User: The target is adenylylsulfate kinase from Bacteria, possibly one domain of it: MFVLLLTGPPGAGKSSVLTALHDRLGEAGVSNAMIEVDELERCYPPLGTERAIAHVGMLCASYREAGYELLFLTATVEDDDYGHALLAATGAEGHLLARLEADPDTLRTRIVEREPAGWAGLDDLVEASQLLAGSMPTLSGVDVVLSTEGRDPESVADDLEAALRERSPALLAVGVQSSDH
The starting design is a 71-residue minibinder: MNILKLITVRRLYVFVSLARWLRKALESGDDERARRFYRDILEEFRVKEGFSVEEIRETLREKFGITDFPE
What does the binding site look like?

Model: Everything here about structure or binding is computed, not observed in an experiment. In the model, the target's site mixes acidic residues (Asp38, Glu41, Glu78, Glu115, Asp124, Glu127) with greasy or aromatic ones (Tyr44, Pro46, Trp119, Ala120, Leu125). The binder meets it mainly through its first helix. There, Arg10 forms a salt bridge with target Glu41, Tyr13 hydrogen-bonds to Glu115 and packs on Trp119 and Leu125, and Val16 lies on Trp119, Ala120 and Gly121. The loop before that helix reaches Asp124 and Glu127, helix 2 sits on Tyr44 and Pro46, and helix 3 touches Asp124 and Ala120.

User: Trial 1 combines Y13D, E44D and F64Y. Tyr13 has the contacts you just gave, Glu44 in helix 2 packs on target Pro46, and Phe64 in helix 3 packs on Ala120. Could you say whether the binder then attaches to the target better than before?

Model: No, it is predicted to attach far less well, and the starting design stays the running best. The model no longer places the binder with confidence, so there are no new contacts to read. One plausible factor is that Asp13 is small and acidic: it gives up the aromatic packing and puts a negative charge near Glu115. The three substitutions can't be separated, though.

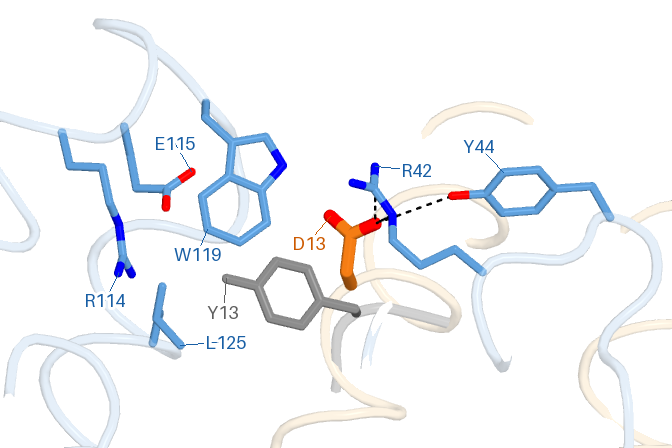
Close-up of Y13D, with the old side chain in gray, the new one in orange and target residues, including Glu115, Trp119 and Leu125, in blue. Here and below, any dashes link polar atoms that lie close in one sampled model; the text follows the consensus of the predictions, so the two can differ.

User: Trial 2 is F64L alone, at the helix 3 residue that packs on target Ala120. Does it compromise recognition of the target?

Model: No, recognition is predicted to improve, so F64L is carried forward in the new running best. Leu64 still packs on Ala120, and binder Arg36 gains a hydrogen bond to target Tyr44. Perhaps a smaller greasy side chain is enough against a residue as small as alanine.

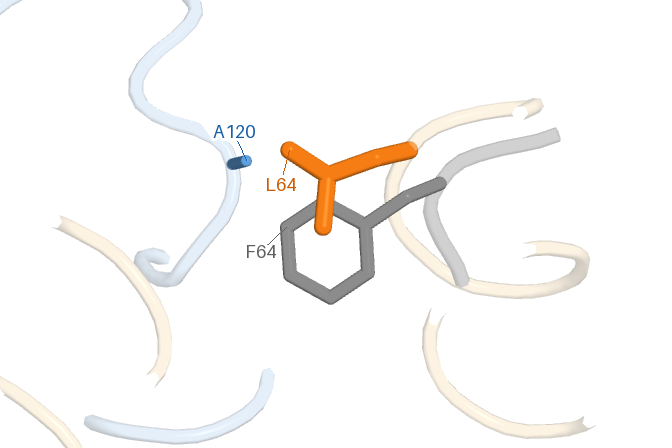
Close-up of F64L beside target Ala120.

User: Trial 3 is T8I. Thr8 is in the loop just before helix 1 and packs on target Glu78. Tell me whether the change affects how the binder binds.

Model: It seems to: predicted binding weakens greatly, and the running best is unchanged. The contacts don't explain this. Ile8 still packs on Glu78, Lys5 and Arg10 gain packing on Glu127 and Glu41, and Arg11 gains a salt bridge with Glu41. One possibility is that a greasy side chain suits a spot beside a charged residue less well than threonine, which is polar.

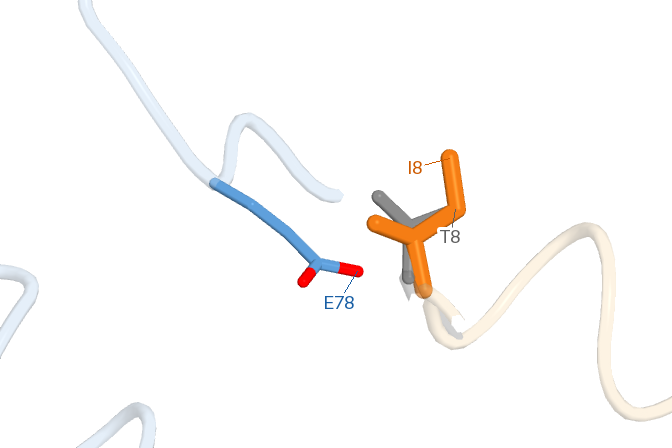
Close-up of T8I beside target Glu78.

User: Trial 4 makes L12Y, Y13H and R20F together, all in helix 1. Leu12 packs on target Asp124, Tyr13 keeps its contacts with Glu115, Trp119 and Leu125, and Arg20 only grazes Trp119 and Ala120. Is the binder expected to attach better?

Model: No, much less well by prediction, and the running best stays. The modelled complex is too uncertain to give contacts for any of the three. Histidine is smaller than tyrosine and may cover less of Trp119 and Leu125, but the trial can't say which substitution does the harm.

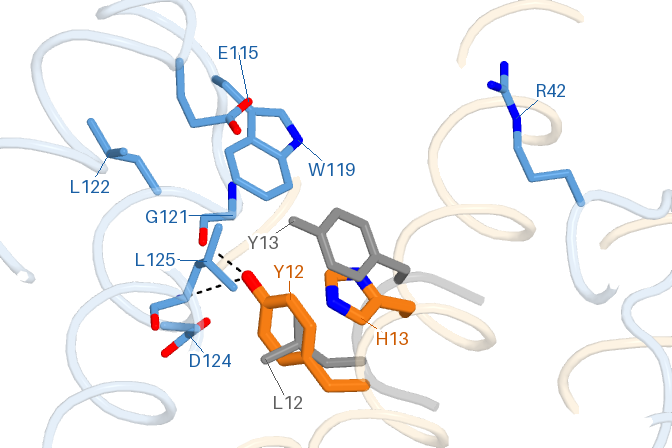
Close-up of L12Y and Y13H, with target residues including Glu115, Trp119, Asp124 and Leu125.

User: Trial 5 combines N2V, L4N and L12E. Asn2 hydrogen-bonds to target Asp124, and both Leu4 and Leu12 pack on that same residue. Is recognition compromised?

Model: Yes, recognition is predicted to be badly compromised, and the running best stays. Again the model settles on no reliable placement. Glu12 would bring a negative charge close to the negative Asp124, which may contribute, but the three changes are tested only as a set.

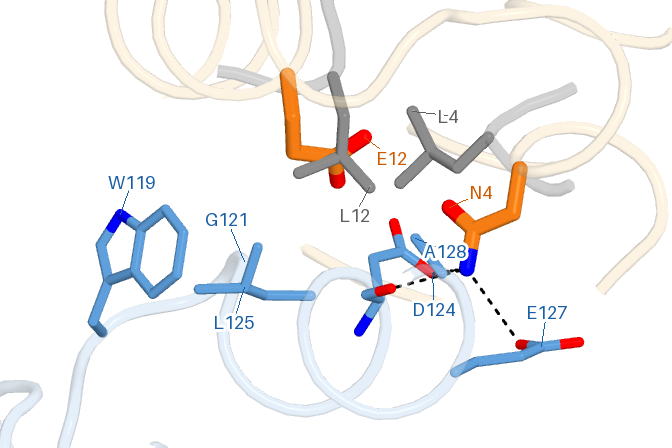
Close-up of L12E and L4N, with target residues including Trp119, Asp124 and Glu127.

User: Trial 6 is R10Y. In the running best, Arg10 forms a salt bridge with target Glu41, hydrogen-bonds to Thr49 and packs on Asp38 and Tyr82. Does the substitution affect binding?

Model: It seems to: binding is predicted to weaken, plainly though not drastically, so Arg10 is kept. Tyr10 packs on Glu41, and its side chain hydrogen-bonds to the backbone of Leu47. Arg36 loses its hydrogen bond to Tyr44. The likely reason is charge, since tyrosine is neutral and can't replace the salt bridge with Glu41.

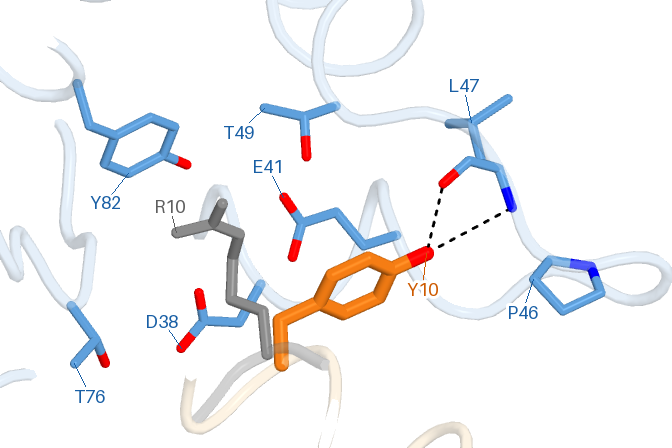
Close-up of R10Y, with target residues including Asp38, Glu41, Leu47, Thr49 and Tyr82.

User: Trial 7 is V9Y, at the start of helix 1. Val9 packs on target Pro10, Thr76 and Leu125, and its backbone hydrogen-bonds to Glu78. Does the binder attach better with tyrosine there?

Model: No, the prediction is that it attaches far less well, and the running best keeps Val9. The complex is not modelled confidently, so Tyr9 has no contacts to report. Tyrosine is much bulkier than valine and may not fit among those residues.

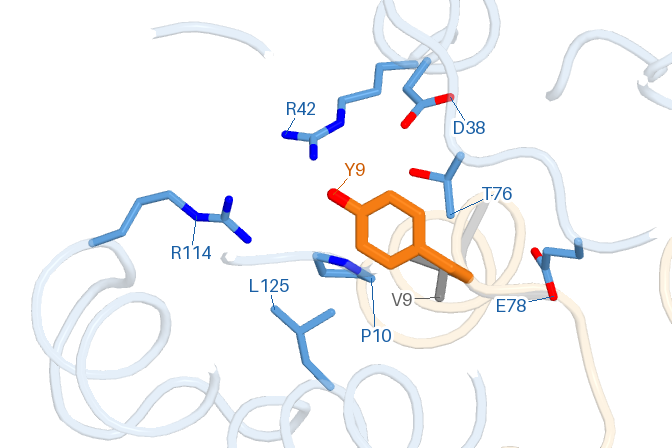
Close-up of V9Y, with target residues including Pro10, Thr76, Glu78 and Leu125.

User: Trial 8 is K5M. Lys5, in the first loop, forms a salt bridge with target Glu127. Does losing that charge compromise recognition?

Model: No, recognition is predicted to be about the same, and the running best keeps Lys5. Met5 packs on Asp124 and Glu127 instead. That packing may make up for the lost salt bridge.

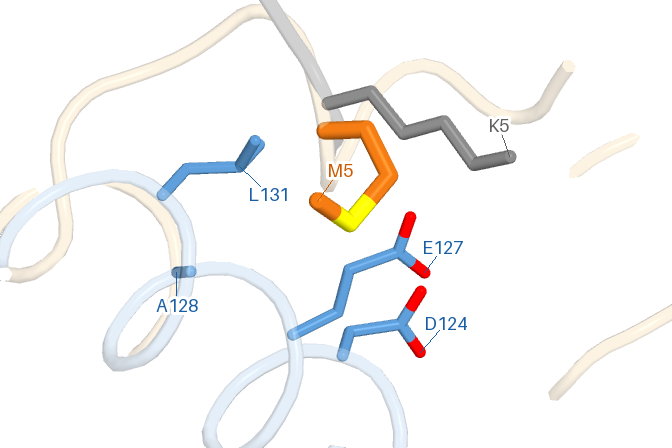
Close-up of K5M, with target residues including Asp124 and Glu127.

User: Trial 9 is V16I. Val16, in the middle of helix 1, packs on target Trp119, Ala120 and Gly121. Does the larger side chain change anything?

Model: It doesn't appear to: predicted binding is about as before, and Val16 is retained. Ile16 packs on the same three residues. The two side chains are both greasy and similar in shape, which probably explains the small effect.

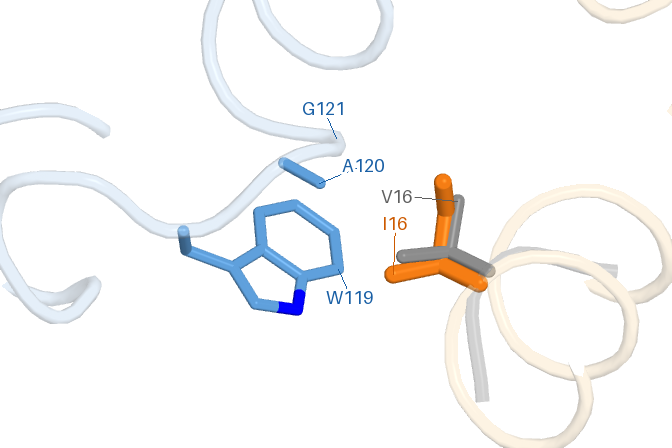
Close-up of V16I against target Trp119, Ala120 and Gly121.

User: Trial 10 joins L4E, L12D and V14I. Leu4 and Leu12 pack on target Asp124, and Val14 packs on Pro46. Is attachment better than before?

Model: No, it is predicted to be far worse, and the running best stands. No trustworthy contacts come out of the model. Two new acids facing Asp124 would be expected to repel it, though V14I can't be cleared of a share.

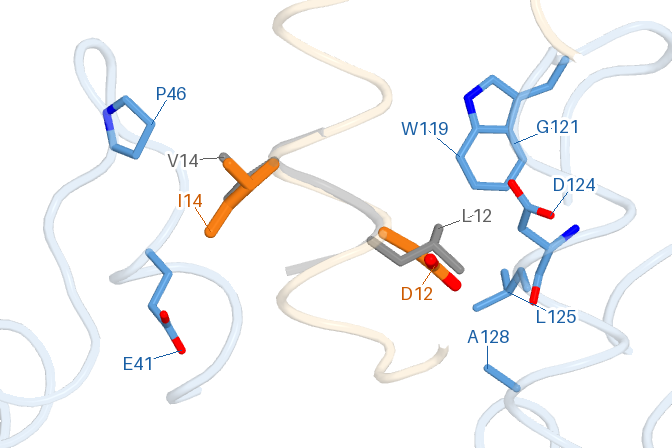
Close-up of L12D and V14I, with target residues including Pro46, Trp119 and Asp124.

User: Trial 11 brings together V9A, Y13Q and F37M. Val9 and Tyr13 have the contacts already described, and Phe37 in helix 2 packs on target Tyr44. Does this set compromise recognition?

Model: Yes, severely, according to the prediction, and the running best is unchanged. The binding pose is again unreliable. Alanine is smaller than valine, and glutamine has no aromatic ring, so packing may be lost at both positions. How the loss divides among the three is unknown.

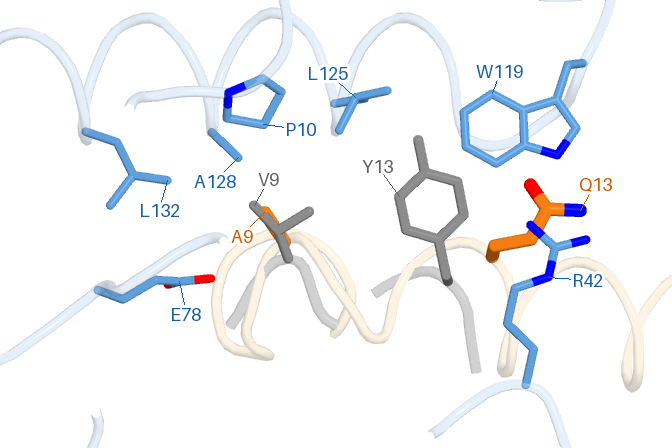
Close-up of V9A and Y13Q, with target residues including Pro10, Glu78, Trp119 and Leu125.

User: Trial 12 is R20E, late in helix 1, where Arg20 makes only slight contact with target Trp119 and Ala120. Does reversing the charge affect binding?

Model: It seems to: binding is predicted to improve, and R20E joins F64L in the new running best. The side chain of Glu20 hydrogen-bonds to the backbone of Ala120 and also packs on that residue. This firmer contact is the likely reason.

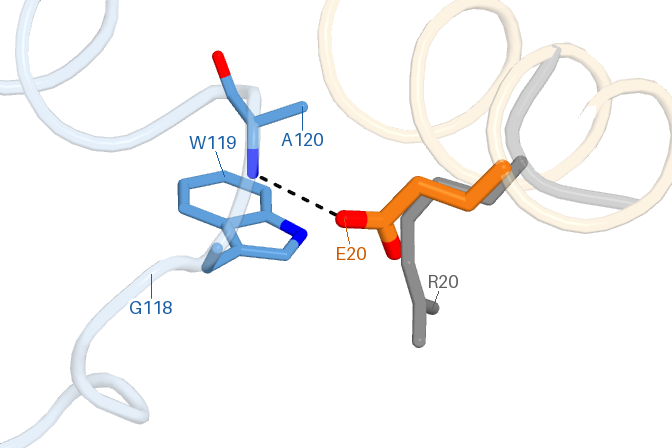
Close-up of R20E, with target Gly118, Trp119 and Ala120.

User: Trial 13 combines R10G, Y13H and D40E. Arg10 holds target Glu41, Thr49 and Tyr82, Tyr13 holds Glu115, Trp119 and Leu125, and Asp40 in helix 2 hydrogen-bonds to Tyr44 and packs on it. Does the binder attach better?

Model: No, far less well by prediction, so none of the three is kept. Gly10 and Glu40 make no steady contact with the target, His13 packs only on Trp119, and Val9 loses its packing on Glu78. Glycine has no side chain to form the salt bridge with Glu41, which probably matters, but the blame can't be divided.

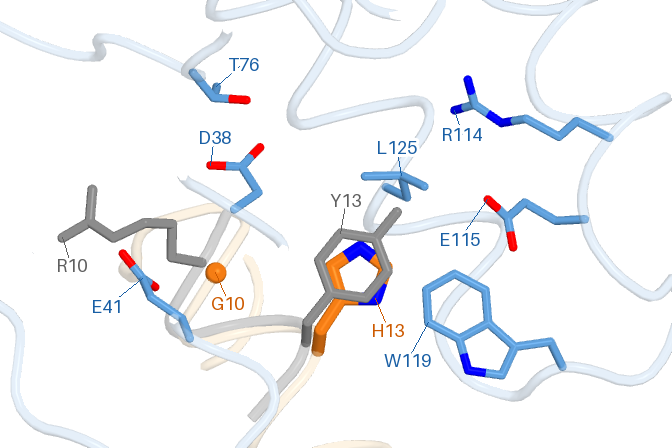
Close-up of R10G and Y13H, with target residues including Glu41, Glu115, Trp119 and Leu125.

User: Trial 14 makes M1F, K24D and R36Q. Met1 and Lys24 have no steady contact with the target, and Arg36 just brushes Tyr44. Is recognition compromised?

Model: No, recognition is predicted to improve, and all three substitutions are carried forward in the new running best. The contacts don't show why: Phe1 and Asp24 still make no steady contact, and Gln36 touches Tyr44 as lightly as arginine did. No single substitution can be credited.

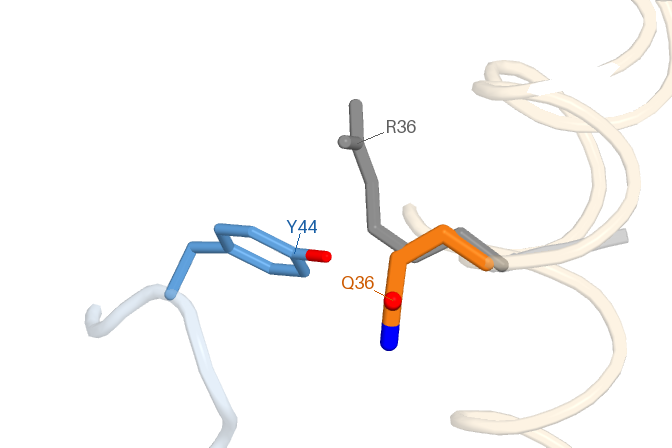
Close-up of R36Q beside target Tyr44.

User: Trial 15 is V16P, at the helix 1 position that packs on target Trp119, Ala120 and Gly121. Does proline affect binding?

Model: It seems to: predicted binding weakens greatly, and Val16 stays. Pro16 still packs on the same three residues, while contacts nearby shift: Arg10 gains packing on Glu41, Leu12 trades Trp119 for Leu125, Tyr13 adds packing on Glu115, and Val9 loses Leu125. The probable cause is that proline disrupts helices, and this position is mid-helix.

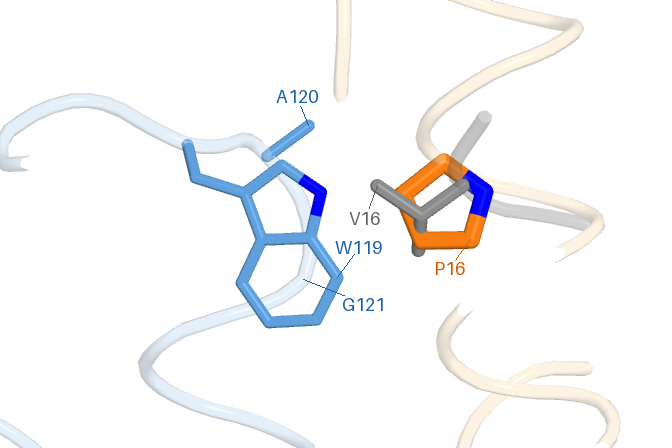
Close-up of V16P against target Trp119, Ala120 and Gly121.

User: Trial 16 combines K5R, L18H and K63L. Lys5 forms a salt bridge with target Glu127, Leu18 in helix 1 packs on Tyr44, and Lys63 in helix 3 forms a salt bridge with Asp124. Is attachment better?

Model: No, it is predicted to be far worse, and the running best is unchanged. Arg5 keeps the salt bridge and adds packing on Glu127, and His18 packs on Tyr44 and Pro46. Leu63 packs on Ala120 but, being uncharged, can't keep the salt bridge with Asp124. Val9 also loses packing on Glu78, and Asp40 on Tyr44. The lost charge at 63 is a reasonable suspect, not an isolated cause.

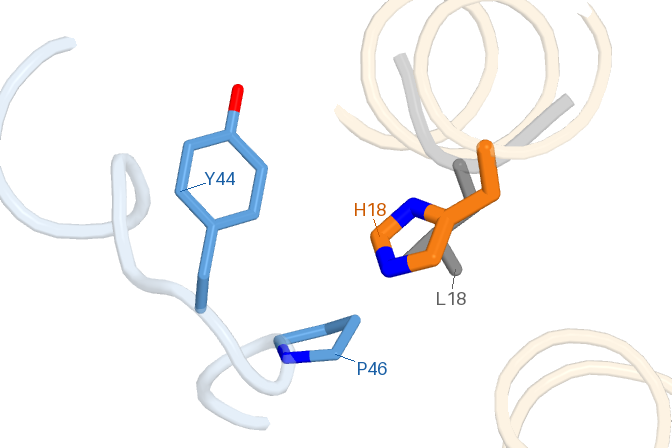
Close-up of L18H, with target Tyr44 and Pro46.

User: Which design is best overall, then?

Model: It is the running best from trial 14, which carries M1F, R20E, K24D, R36Q and F64L. It is predicted to bind far better than the starting design.
The final sequence: FNILKLITVRRLYVFVSLAEWLRDALESGDDERARQFYRDILEEFRVKEGFSVEEIRETLREKLGITDFPE

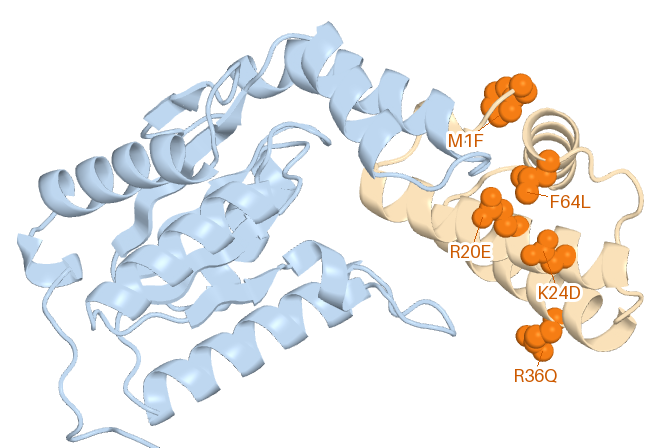
The whole final complex, target in pale blue and binder in pale orange, with the side chains that differ from the start shown as orange spheres.

User: What does this target want from a binder?

Model: The predictions favor a first helix that carries most of the interface. Position 10 wants a positive charge for Glu41: tyrosine alone weakens predicted binding, and glycine fails within a set. Position 9 favors valine, since tyrosine alone does badly and alanine fails in company. Position 16 accepts valine or isoleucine against Trp119 and Ala120, but not proline. Position 20 does well with glutamate, which reaches the backbone of Ala120.

Tyr13 looks worth keeping for Glu115, Trp119 and Leu125. Aspartate, histidine and glutamine all appear in losing sets, though never alone. Near Asp124, it seems wise to keep Leu4 and Leu12 greasy and avoid new acids, with the same caution about combined changes. Lys63 may matter there too.

In the loop, threonine is favored over isoleucine at position 8, while position 5 tolerates methionine in place of lysine. In helix 3, leucine at 64 suits Ala120 better than phenylalanine. Helix 2 offers Phe37 and Asp40 to Tyr44, and Glu44 to Pro46. Changes to these three appear only in losing sets, so keeping them is the cautious choice. Finally, contacts alone are an incomplete guide: T8I and V16P keep theirs and still fare far worse in the predictions.